Interviewer: Which proteins are we discussing, and how does the starting design sit?

Designer: The target is a PilZ domain-containing protein from Halalkalibacter; many PilZ domains bind the bacterial messenger cyclic di-GMP. The binder is a nanobody, numbered here sequentially along its chain.

Target sequence: MLKRYNRNESFRYEFGQPIKCDIYYEQITDGDRKIKSNAQTGAVINMSPKGLQIHLSTDFLEQNRVKEIECQVKLSSEDILTLNGQIVWRKAYLNGYLYGVFLGDENMEQVIIQELKKYSKSLLNQ

Starting nanobody sequence: QVQLVESGGGSVQAGGSLRLSCAASGNTSSIDAFGWFRQAPGKEREGVAALFRDSGFTYYADSVKGRFTVSLDNAKNTVYLQMNSLKPEDTALYYCAAVEDIFEVGILRDEAFDYWGQGTQVTVSA

Structure prediction before any mutation:
């Protein structure tokens, strides 16, 4: 669904099939140490330079009161795209939850645009 | 349907403060996000701030970060915009907006919002 696609320089890409991703969050241990959670397997439903929509089959993020996540996903290259963001909404969906995630790193916006363009072009060669 | 009524506008000297209110009525339980927009004479309407209801996440235009604060009183279905350190360039007609079933994130685009108030004038003199 591309209804909000095509604003000037940015666009939202709806994936025809969801793209598998790994979701992590940070925990703060005693003192000044931070540890990364185990990976939670999810799916990216859509992506834009400023946001993600992801699906998880469990409510793990809600149960652990997670507000910020790291999402690792491969689109069209062998490189992992690592995206950090804040959960801004959560909705029940089928056998799980959809999460809206705001990406606040302006430096990554152009990277996301280029990766989405590569992905879109790779589909045309099929 | 949802109805939005803004109040709290007025005239103030530069450096002053104002607090805008937006009372929402009607079928408000389905509203997922609120936004504040403004339009100065001869300019396009621009997004100022947004608030996602469930997460409490707020997002601000760069021109107002650190000076403006958006908040929500769920019991009163009222959204506030606290405007501090006002400048003459903040002079505009300020609109409240709301949306049901949001599936976007990080957006200060007026196309993302379904319901709009009539606006309240803010005038900041030098």
């Amino acid at each position: 669904m591309l209804k909000r696609y095509n604003r000037n320089e940015s666009f939202r890409y709806e994936f025809g099939q969801p793209i598998k991703c790994d979701i992590y969050y940070e925990q703060i241990t005693d003192g000044d140490r931070k540890i990364k959670s185990n990976a939670q397997t999810g799916a990216v439903i859509n992506m834009s330079p400023k946001g993600l929509q992801i699906h998880l089959s469990t409510d793990f993020l809600e149960q652990n009161r997670v507000k910020e996540i790291e999402c690792q996903v491969k689109l069209s290259s062998e490189d992992i795209l690592t995206l950090n963001g804040q959960i801004v909404w959560r909705k029940a969906y089928l056998n799980g939850y959809l999460y809206g995630v705001f990406l606040g790193d302006e430096n990554m916006e152009q990277v996301i645009i280029q990766e989405l363009k590569k992905y879109s072009k790779s589909l045309l060669n099929q | 349907q949802v109805q939005l009524v803004e109040s709290g506008g007025g005239s103030v000297q530069a450096g002053g403060s104002l607090r805008l209110s937006c009372a929402a009525s009607g079928n408000t339980s389905s509203i997922d996000a609120f936004g504040w927009f403004r339009q100065a004479p001869g300019k396009e309407r621009e997004g100022v701030a947004a608030l996602f209801r469930d997460s409490g996440f707020t997002y601000y235009a760069d021109s107002v970060k650190g000076r403006f604060t958006v908040s929500l009183d769920n019991a009163k279905n009222t959204v506030y915009l606290q405007m501090n350190s006002l400048k003459p360039e903040d002079t505009a007609l300020y609109y409240c907006a709301a949306v049901e079933d949001i599936f976007e994130v990080g957006i200060l685009r007026d196309e993302a919002f379904d319901y709009w108030g009539q606006g309240t004038q803010v005038t900041v003199s030098a």

No experiment stands behind any of this: the structures and the effects on binding are all computed by a model. In the starting model, the nanobody lies across target strands containing G51, V88, W89 and F102. From CDR2, F52, S55, F57 and Y59 cover V88, W89, Q86 and F102, and the S55 side chain hydrogen-bonds to the backbone of V88. In CDR3, F103 lies against W89 and K91, the backbone of E104 hydrogen-bonds to W89, and V105 nestles among G51, V88, W89, G100, V101 and F102. D32 in CDR1 forms a salt bridge with target K91. One blemish is framework D62, close to the like-charged E106 of the target.

Interviewer: Take I102->L/R109->Y first, both in CDR3. What happens?

Designer: Predicted affinity falls, so the starting design remains the working design. I102 originally makes slight contact with target W89 and K91, and R109 grazes R7. The new model gives no reliable placement for L102 or Y109, so the contacts cannot explain the result or divide the blame.

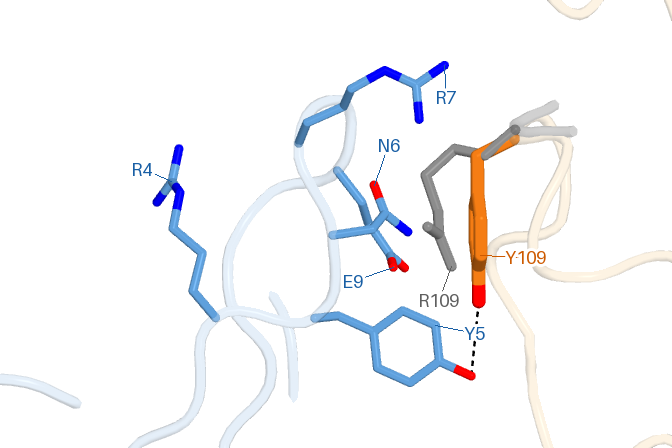
Close-up of R109->Y, with the old side chain in gray, the new one in orange and target residues R4, Y5, N6, R7 and E9 in blue. Throughout, dashed lines are the polar contacts of just the one model drawn; the description keeps to bonds found in a majority of the models.

Interviewer: What about D32->Y/R109->Q, one in CDR1 and the other in CDR3?

Designer: This design is inferior by the score, and neither substitution is kept. D32 starts with a salt bridge to target K91, while R109 has only a light contact with R7. Tyrosine cannot supply the negative charge that K91 favors, which may contribute. The substitutions come as a pair, though, and the new pose is too uncertain to read.

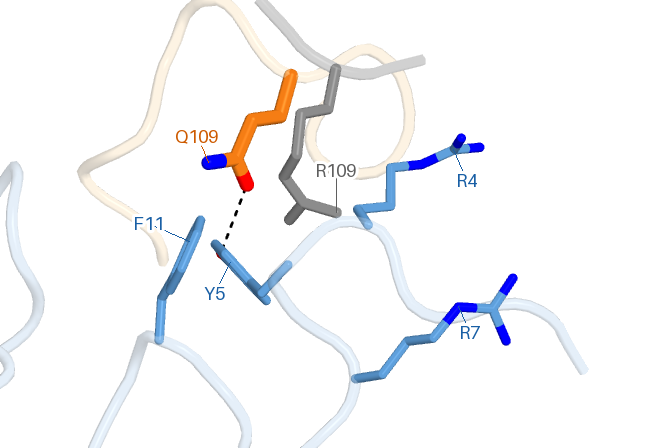
Close-up of R109->Q near target residues R4, Y5, R7 and F11.

Interviewer: And R109->F by itself?

Designer: Predicted binding is about level with the working design, so R109 stays. The phenylalanine rests on target N6 and E9, where arginine had only brushed R7. E104 also gains a salt bridge with R12. These extra contacts bring no clear predicted gain, and the model does not show why.

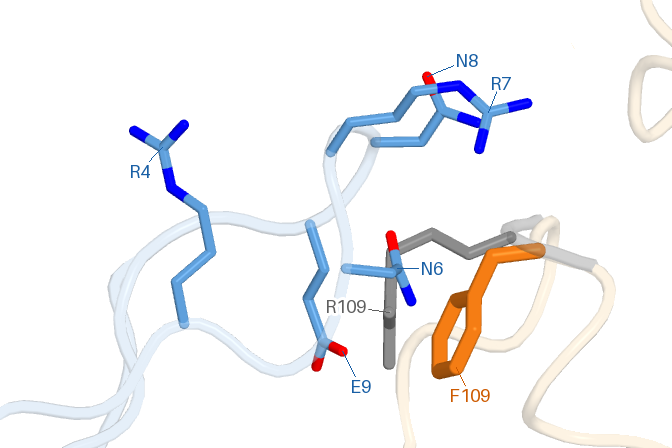
Close-up of R109->F near target residues R4, N6, R7, N8 and E9.

Interviewer: Next is F103->S, in the middle of CDR3.

Designer: It is predicted to impair binding, and F103 is retained. The phenylalanine lies against W89 and K91 of the target. Serine is small and polar, so the likely cost is lost aromatic contact, although the serine model has no dependable pose to confirm that.

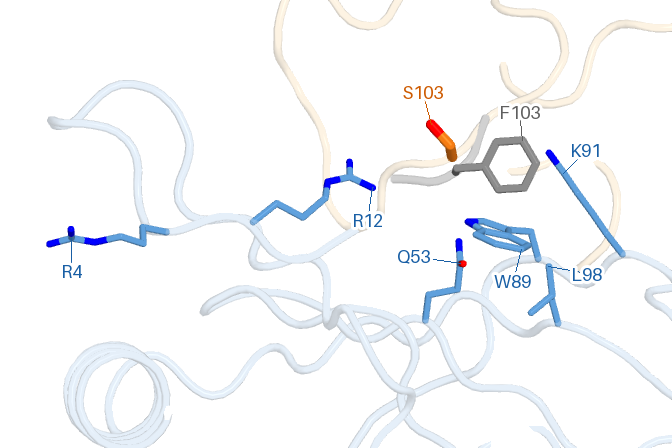
Close-up of F103->S near target residues R4, R12, Q53, W89, K91 and L98.

Interviewer: Its neighbor is E104. What does E104->L do?

Designer: Predicted affinity drops, and E104 stays. Before the substitution, the residue's backbone hydrogen-bonds to target W89. Leucine removes a negative charge from a region near the target's positive R12, which may matter, but the new placement is too unsure to show what becomes of the hydrogen bond.

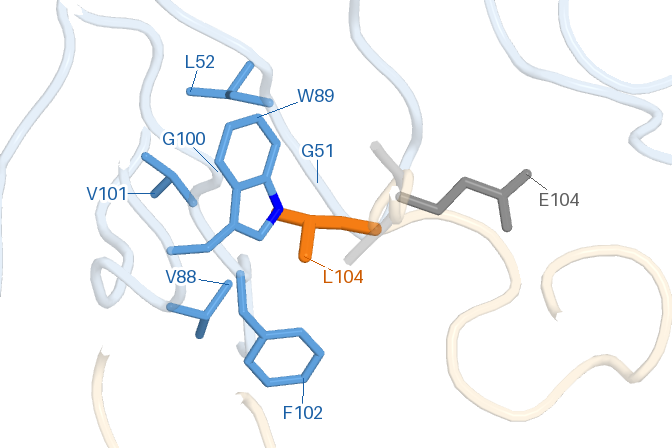
Close-up of E104->L near target residues G51, L52, V88, W89, G100, V101 and F102.

Interviewer: Now D54->N/V105->L, pairing CDR2 with CDR3.

Designer: The pair scores as inferior, so both original residues remain. D54 sits lightly beside target R90, and asparagine gives up its charge. V105 fills a spot among G51, V88, W89, G100, V101 and F102, where leucine is bulkier. Either change could hurt, but without a trustworthy pose the two cannot be separated.

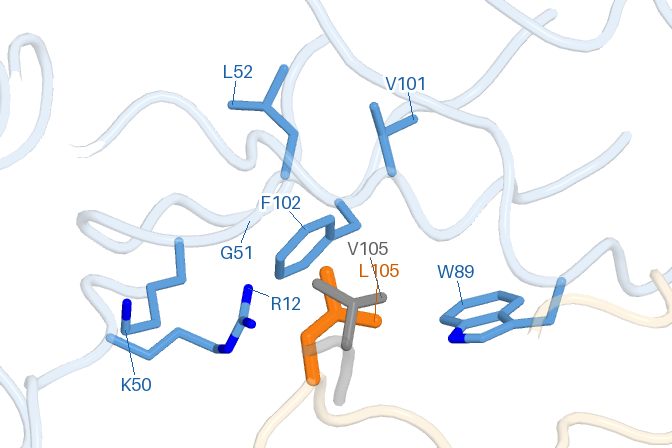
Close-up of V105->L near target residues R12, K50, G51, L52, W89, V101 and F102.

Interviewer: Back in CDR2, how does Y59->L fare?

Designer: This one is predicted to improve binding, and L59 enters the working design. Both tyrosine and leucine pack on target F102, so that contact alone doesn't account for the gain. Leucine's wholly nonpolar side chain may suit F102 better. Elsewhere, I102 now packs on W89 while V105 gives up its own contact there.

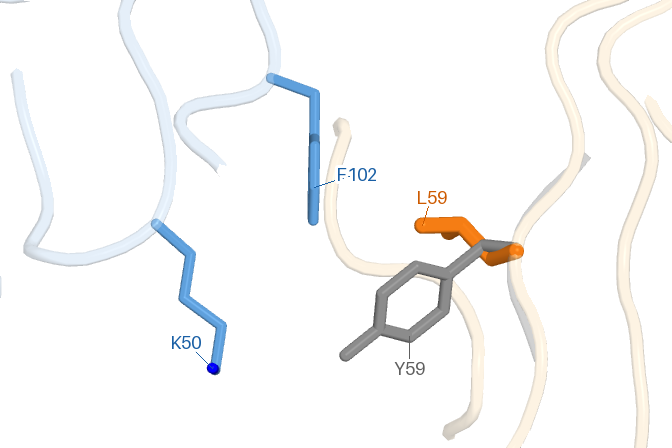
Close-up of Y59->L near target residues K50 and F102.

Interviewer: With L59 in place, what follows from S55->T/F103->D?

Designer: Predicted affinity rises by a large margin, and both substitutions are carried forward. T55 keeps the side-chain hydrogen bond to the backbone of V88 and the packing on V88, and adds contact with I87. F103 had packed on W89, K91 and L98; D103 gives that up for a salt bridge with R12, keeping its backbone hydrogen bond to the same residue. Opposite charges plausibly help at 103. D54 also engages R90 with a salt bridge, while D32 loses its own to K91. The pair shares the credit, since neither is tested alone.

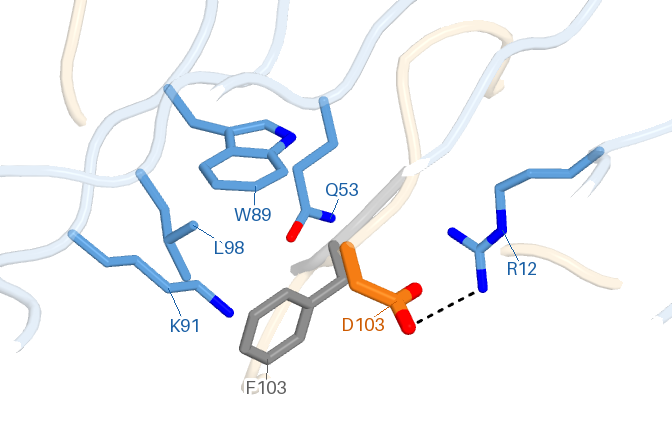
Close-up of F103->D near target residues R12, Q53, W89, K91 and L98.

Interviewer: Does L59->Y, restoring the original residue, behave differently in this new setting?

Designer: It is far inferior by the score, so L59 stays. Y59 still packs on F102, but the whole pose shifts. D54 loses its packing on R90 and its hydrogen bond to that residue's backbone, and F52 comes away from W89. E104 gains contacts with R12 and Q53, evidently without compensating. This again favors leucine facing F102.

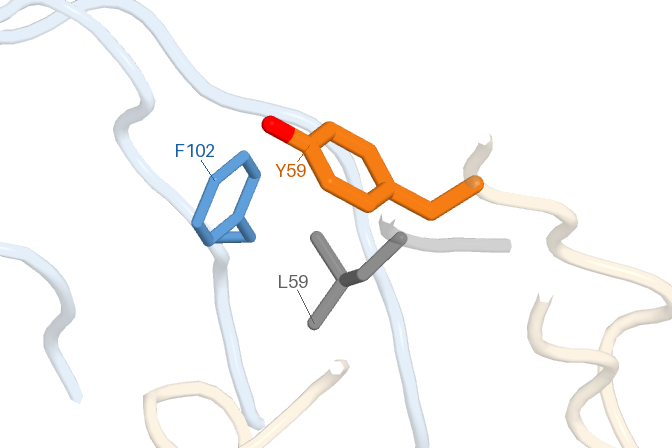
Close-up of L59->Y near target residue F102.

Interviewer: Then G106->P/A112->E, both in CDR3?

Designer: Predicted binding weakens, and neither is adopted. None of these residues, old or new, holds a steady contact with the target. D103 loses its backbone hydrogen bond to R12, even as D32 regains K91 and E104 reaches R12. Proline's rigidity might disturb the loop, but A112->E could equally be responsible.

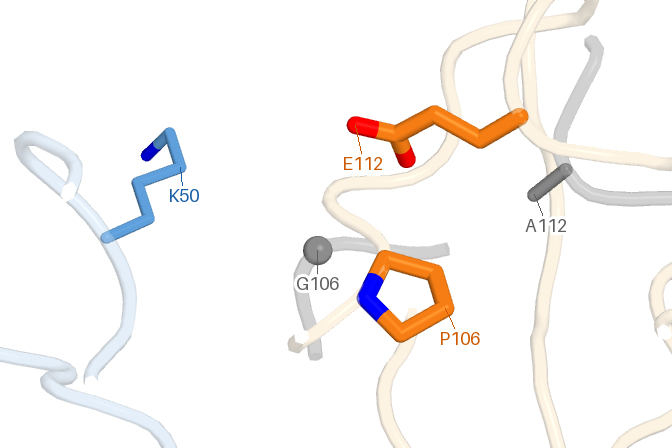
Close-up of G106->P/A112->E near target residue K50.

Interviewer: How about I102->F, alone this time?

Designer: It is predicted to impair binding severely, and I102 is kept. Isoleucine packs on target W89 and hydrogen-bonds through its backbone to K91. Phenylalanine preserves the hydrogen bond but loses the packing, and D54 loses its salt bridge with R90. The larger ring probably fits poorly here.

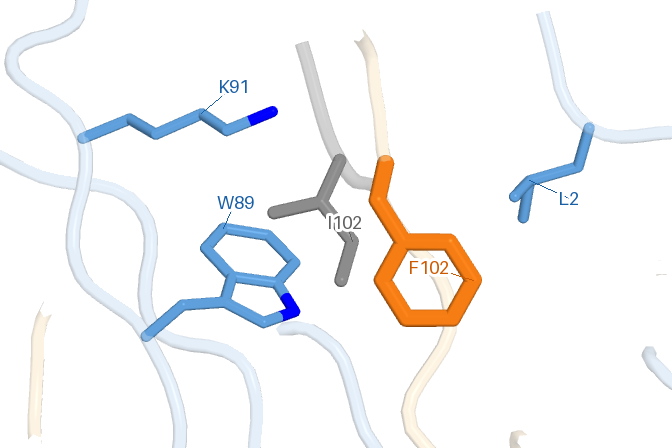
Close-up of I102->F near target residues L2, W89 and K91.

Interviewer: Consider L59->Y/E104->S, which revisits two positions together.

Designer: This design is inferior, so L59 and E104 remain. Y59 still packs on F102, S104 keeps the backbone hydrogen bond to W89, and D32 regains its salt bridge with K91. The listed contacts therefore don't explain the fall. Y59 is already unfavorable alone, so the serine's share is unclear.

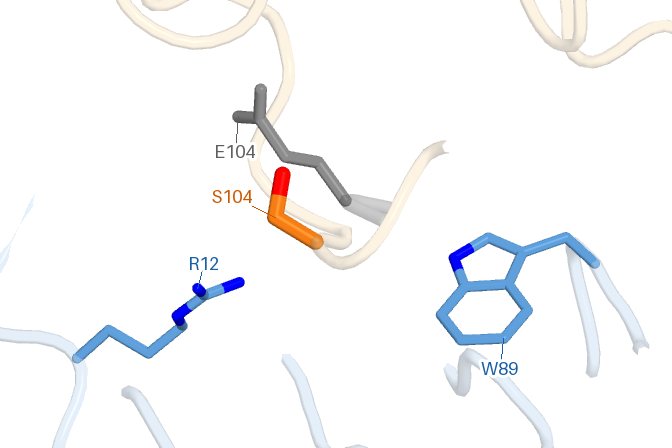
Close-up of E104->S near target residues R12 and W89.

Interviewer: Next, F52->Y/G106->F, in CDR2 and CDR3.

Designer: Predicted affinity rises, and Y52 and F106 both join the working design. Y52 holds the same packing on V88 and W89 as F52. G106 had touched nothing steadily, whereas F106 packs on K50 and F102, and added nonpolar contact is a plausible source of the gain. D103's backbone also hydrogen-bonds to Q53, though V105 leaves V88. The two substitutions remain untested separately.

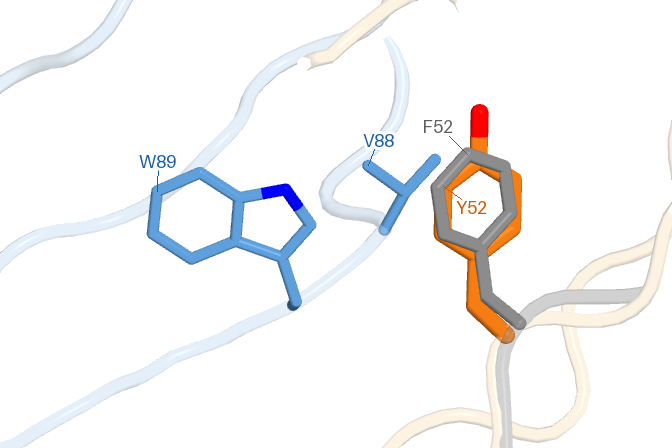
Close-up of F52->Y near target residues V88 and W89.

Interviewer: Can F57->Y/V105->I build on that?

Designer: No, the pair is predicted to weaken binding, and F57 and V105 stay. Y57 keeps Q86 and V88 but loses F102. I105 retains valine's neighbors and adds W89, yet D103 drops its hydrogen bond to Q53. Tyrosine's added polarity or isoleucine's added bulk could be at fault.

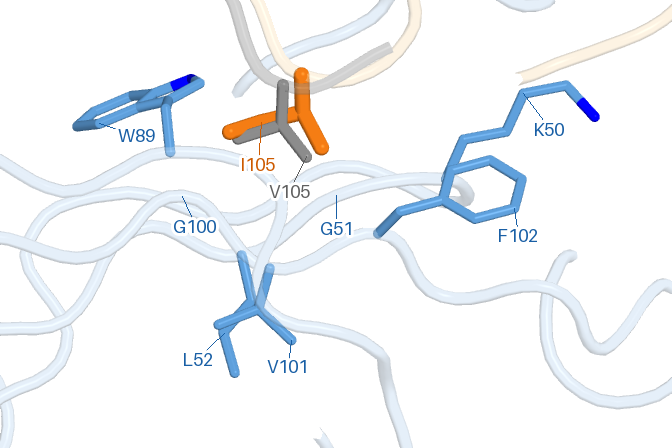
Close-up of V105->I near target residues K50, G51, L52, W89, G100, V101 and F102.

Interviewer: What if position 105 turns polar, with V105->Q?

Designer: By the score it is inferior, so valine holds its place. Q105 gains a side-chain hydrogen bond to the backbone of L52 but loses packing on F102. D54 and D103 also lose hydrogen bonds, to R90 and Q53. A polar side chain likely suits this largely nonpolar spot less well.

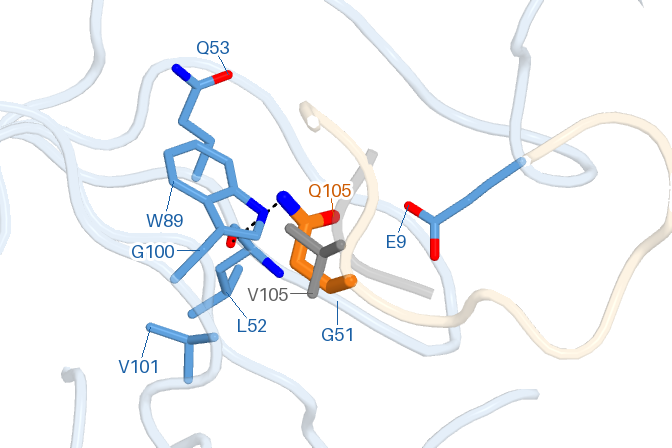
Close-up of V105->Q near target residues E9, G51, L52, Q53, W89, G100 and V101.

Interviewer: Now Y52->H/D103->E, the second keeping its charge.

Designer: The predicted loss is large, and Y52 and D103 are retained. H52 keeps V88 but loses W89. E103 gives up the salt bridge with R12 and the backbone hydrogen bonds to R12 and Q53, leaving slight contact with W89 and K91. The longer acid may not fit as aspartate does, but the histidine may also contribute.

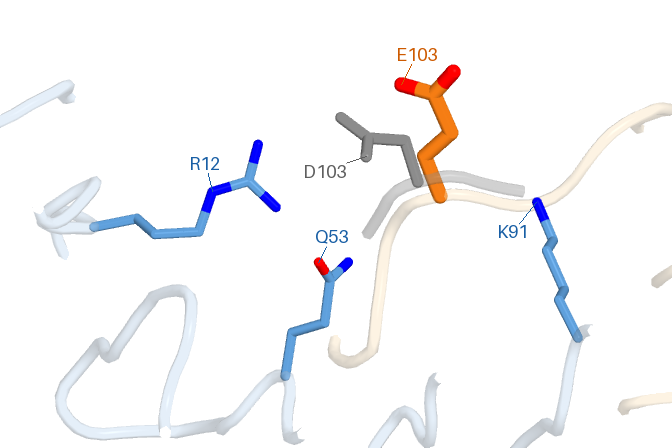
Close-up of D103->E near target residues R12, Q53 and K91.

Interviewer: And V105->M/E111->R, both in CDR3?

Designer: Binding is predicted to suffer, so neither goes forward. M105 reaches L52, Q53 and W89 but loses F102. R111 gains a backbone hydrogen bond to R7, while D103 loses Q53. Methionine's greater length may disrupt the fit, though the pair cannot assign the cause.

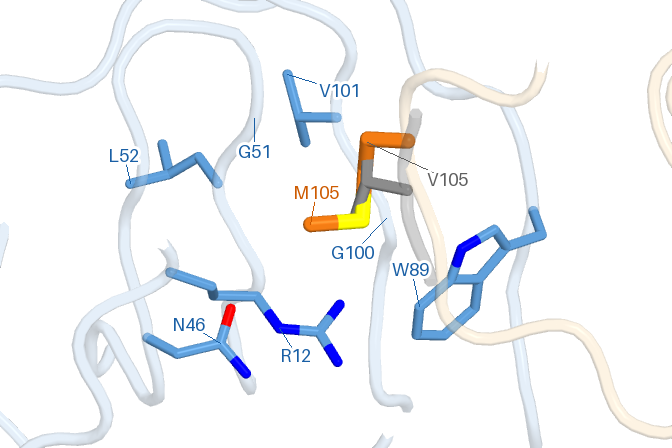
Close-up of V105->M near target residues R12, N46, G51, L52, W89, G100 and V101.

Interviewer: Which design stands as the overall best?

Designer: It is the one carrying Y52, T55, L59, D103 and F106, predicted to bind far better than the start.

Best nanobody sequence: QVQLVESGGGSVQAGGSLRLSCAASGNTSSIDAFGWFRQAPGKEREGVAALYRDTGFTLYADSVKGRFTVSLDNAKNTVYLQMNSLKPEDTALYYCAAVEDIDEVFILRDEAFDYWGQGTQVTVSA

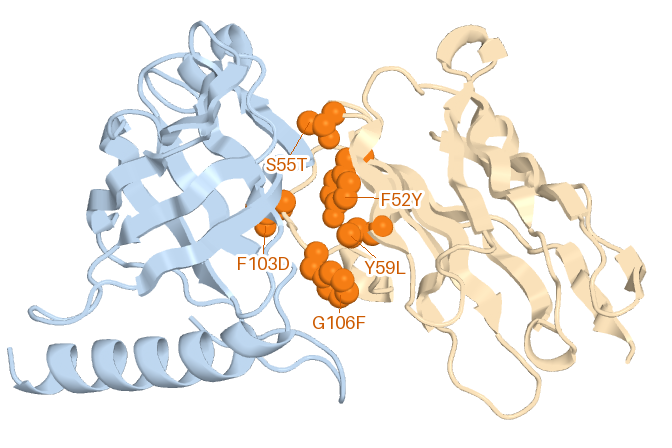
The whole final complex, with the target in pale blue, the binder in pale orange and the side chains that differ from the start as orange spheres.

Interviewer: What, then, does this target want from a binder?

Designer: The predictions favor a snug nonpolar core flanked by well-placed acids. At 105, valine outranks leucine, isoleucine, methionine and glutamine, though only glutamine is tested alone. Position 59 favors leucine over tyrosine against F102, and 102 favors isoleucine beside W89, with phenylalanine much worse. F57 covers Q86, V88 and F102. An aromatic at 52 suits V88 and W89, and F106 adds contact with K50 and F102, but Y52 and F106 share their credit.

For charge, D103 pairs with R12, although its gain arrives together with T55, and the poor showing of glutamate there comes with H52. D54 faces R90, and D101 forms a salt bridge with K91 in the best model, though position 101 is never varied. E104 is best left alone: leucine is worse, and serine is tested only alongside Y59.

What to avoid is extra bulk or polarity at 105, a large ring at 102, and trust in contact totals, since several designs gain contacts yet rank lower. D62, still near the target's like-charged E106, is an untested place to look next.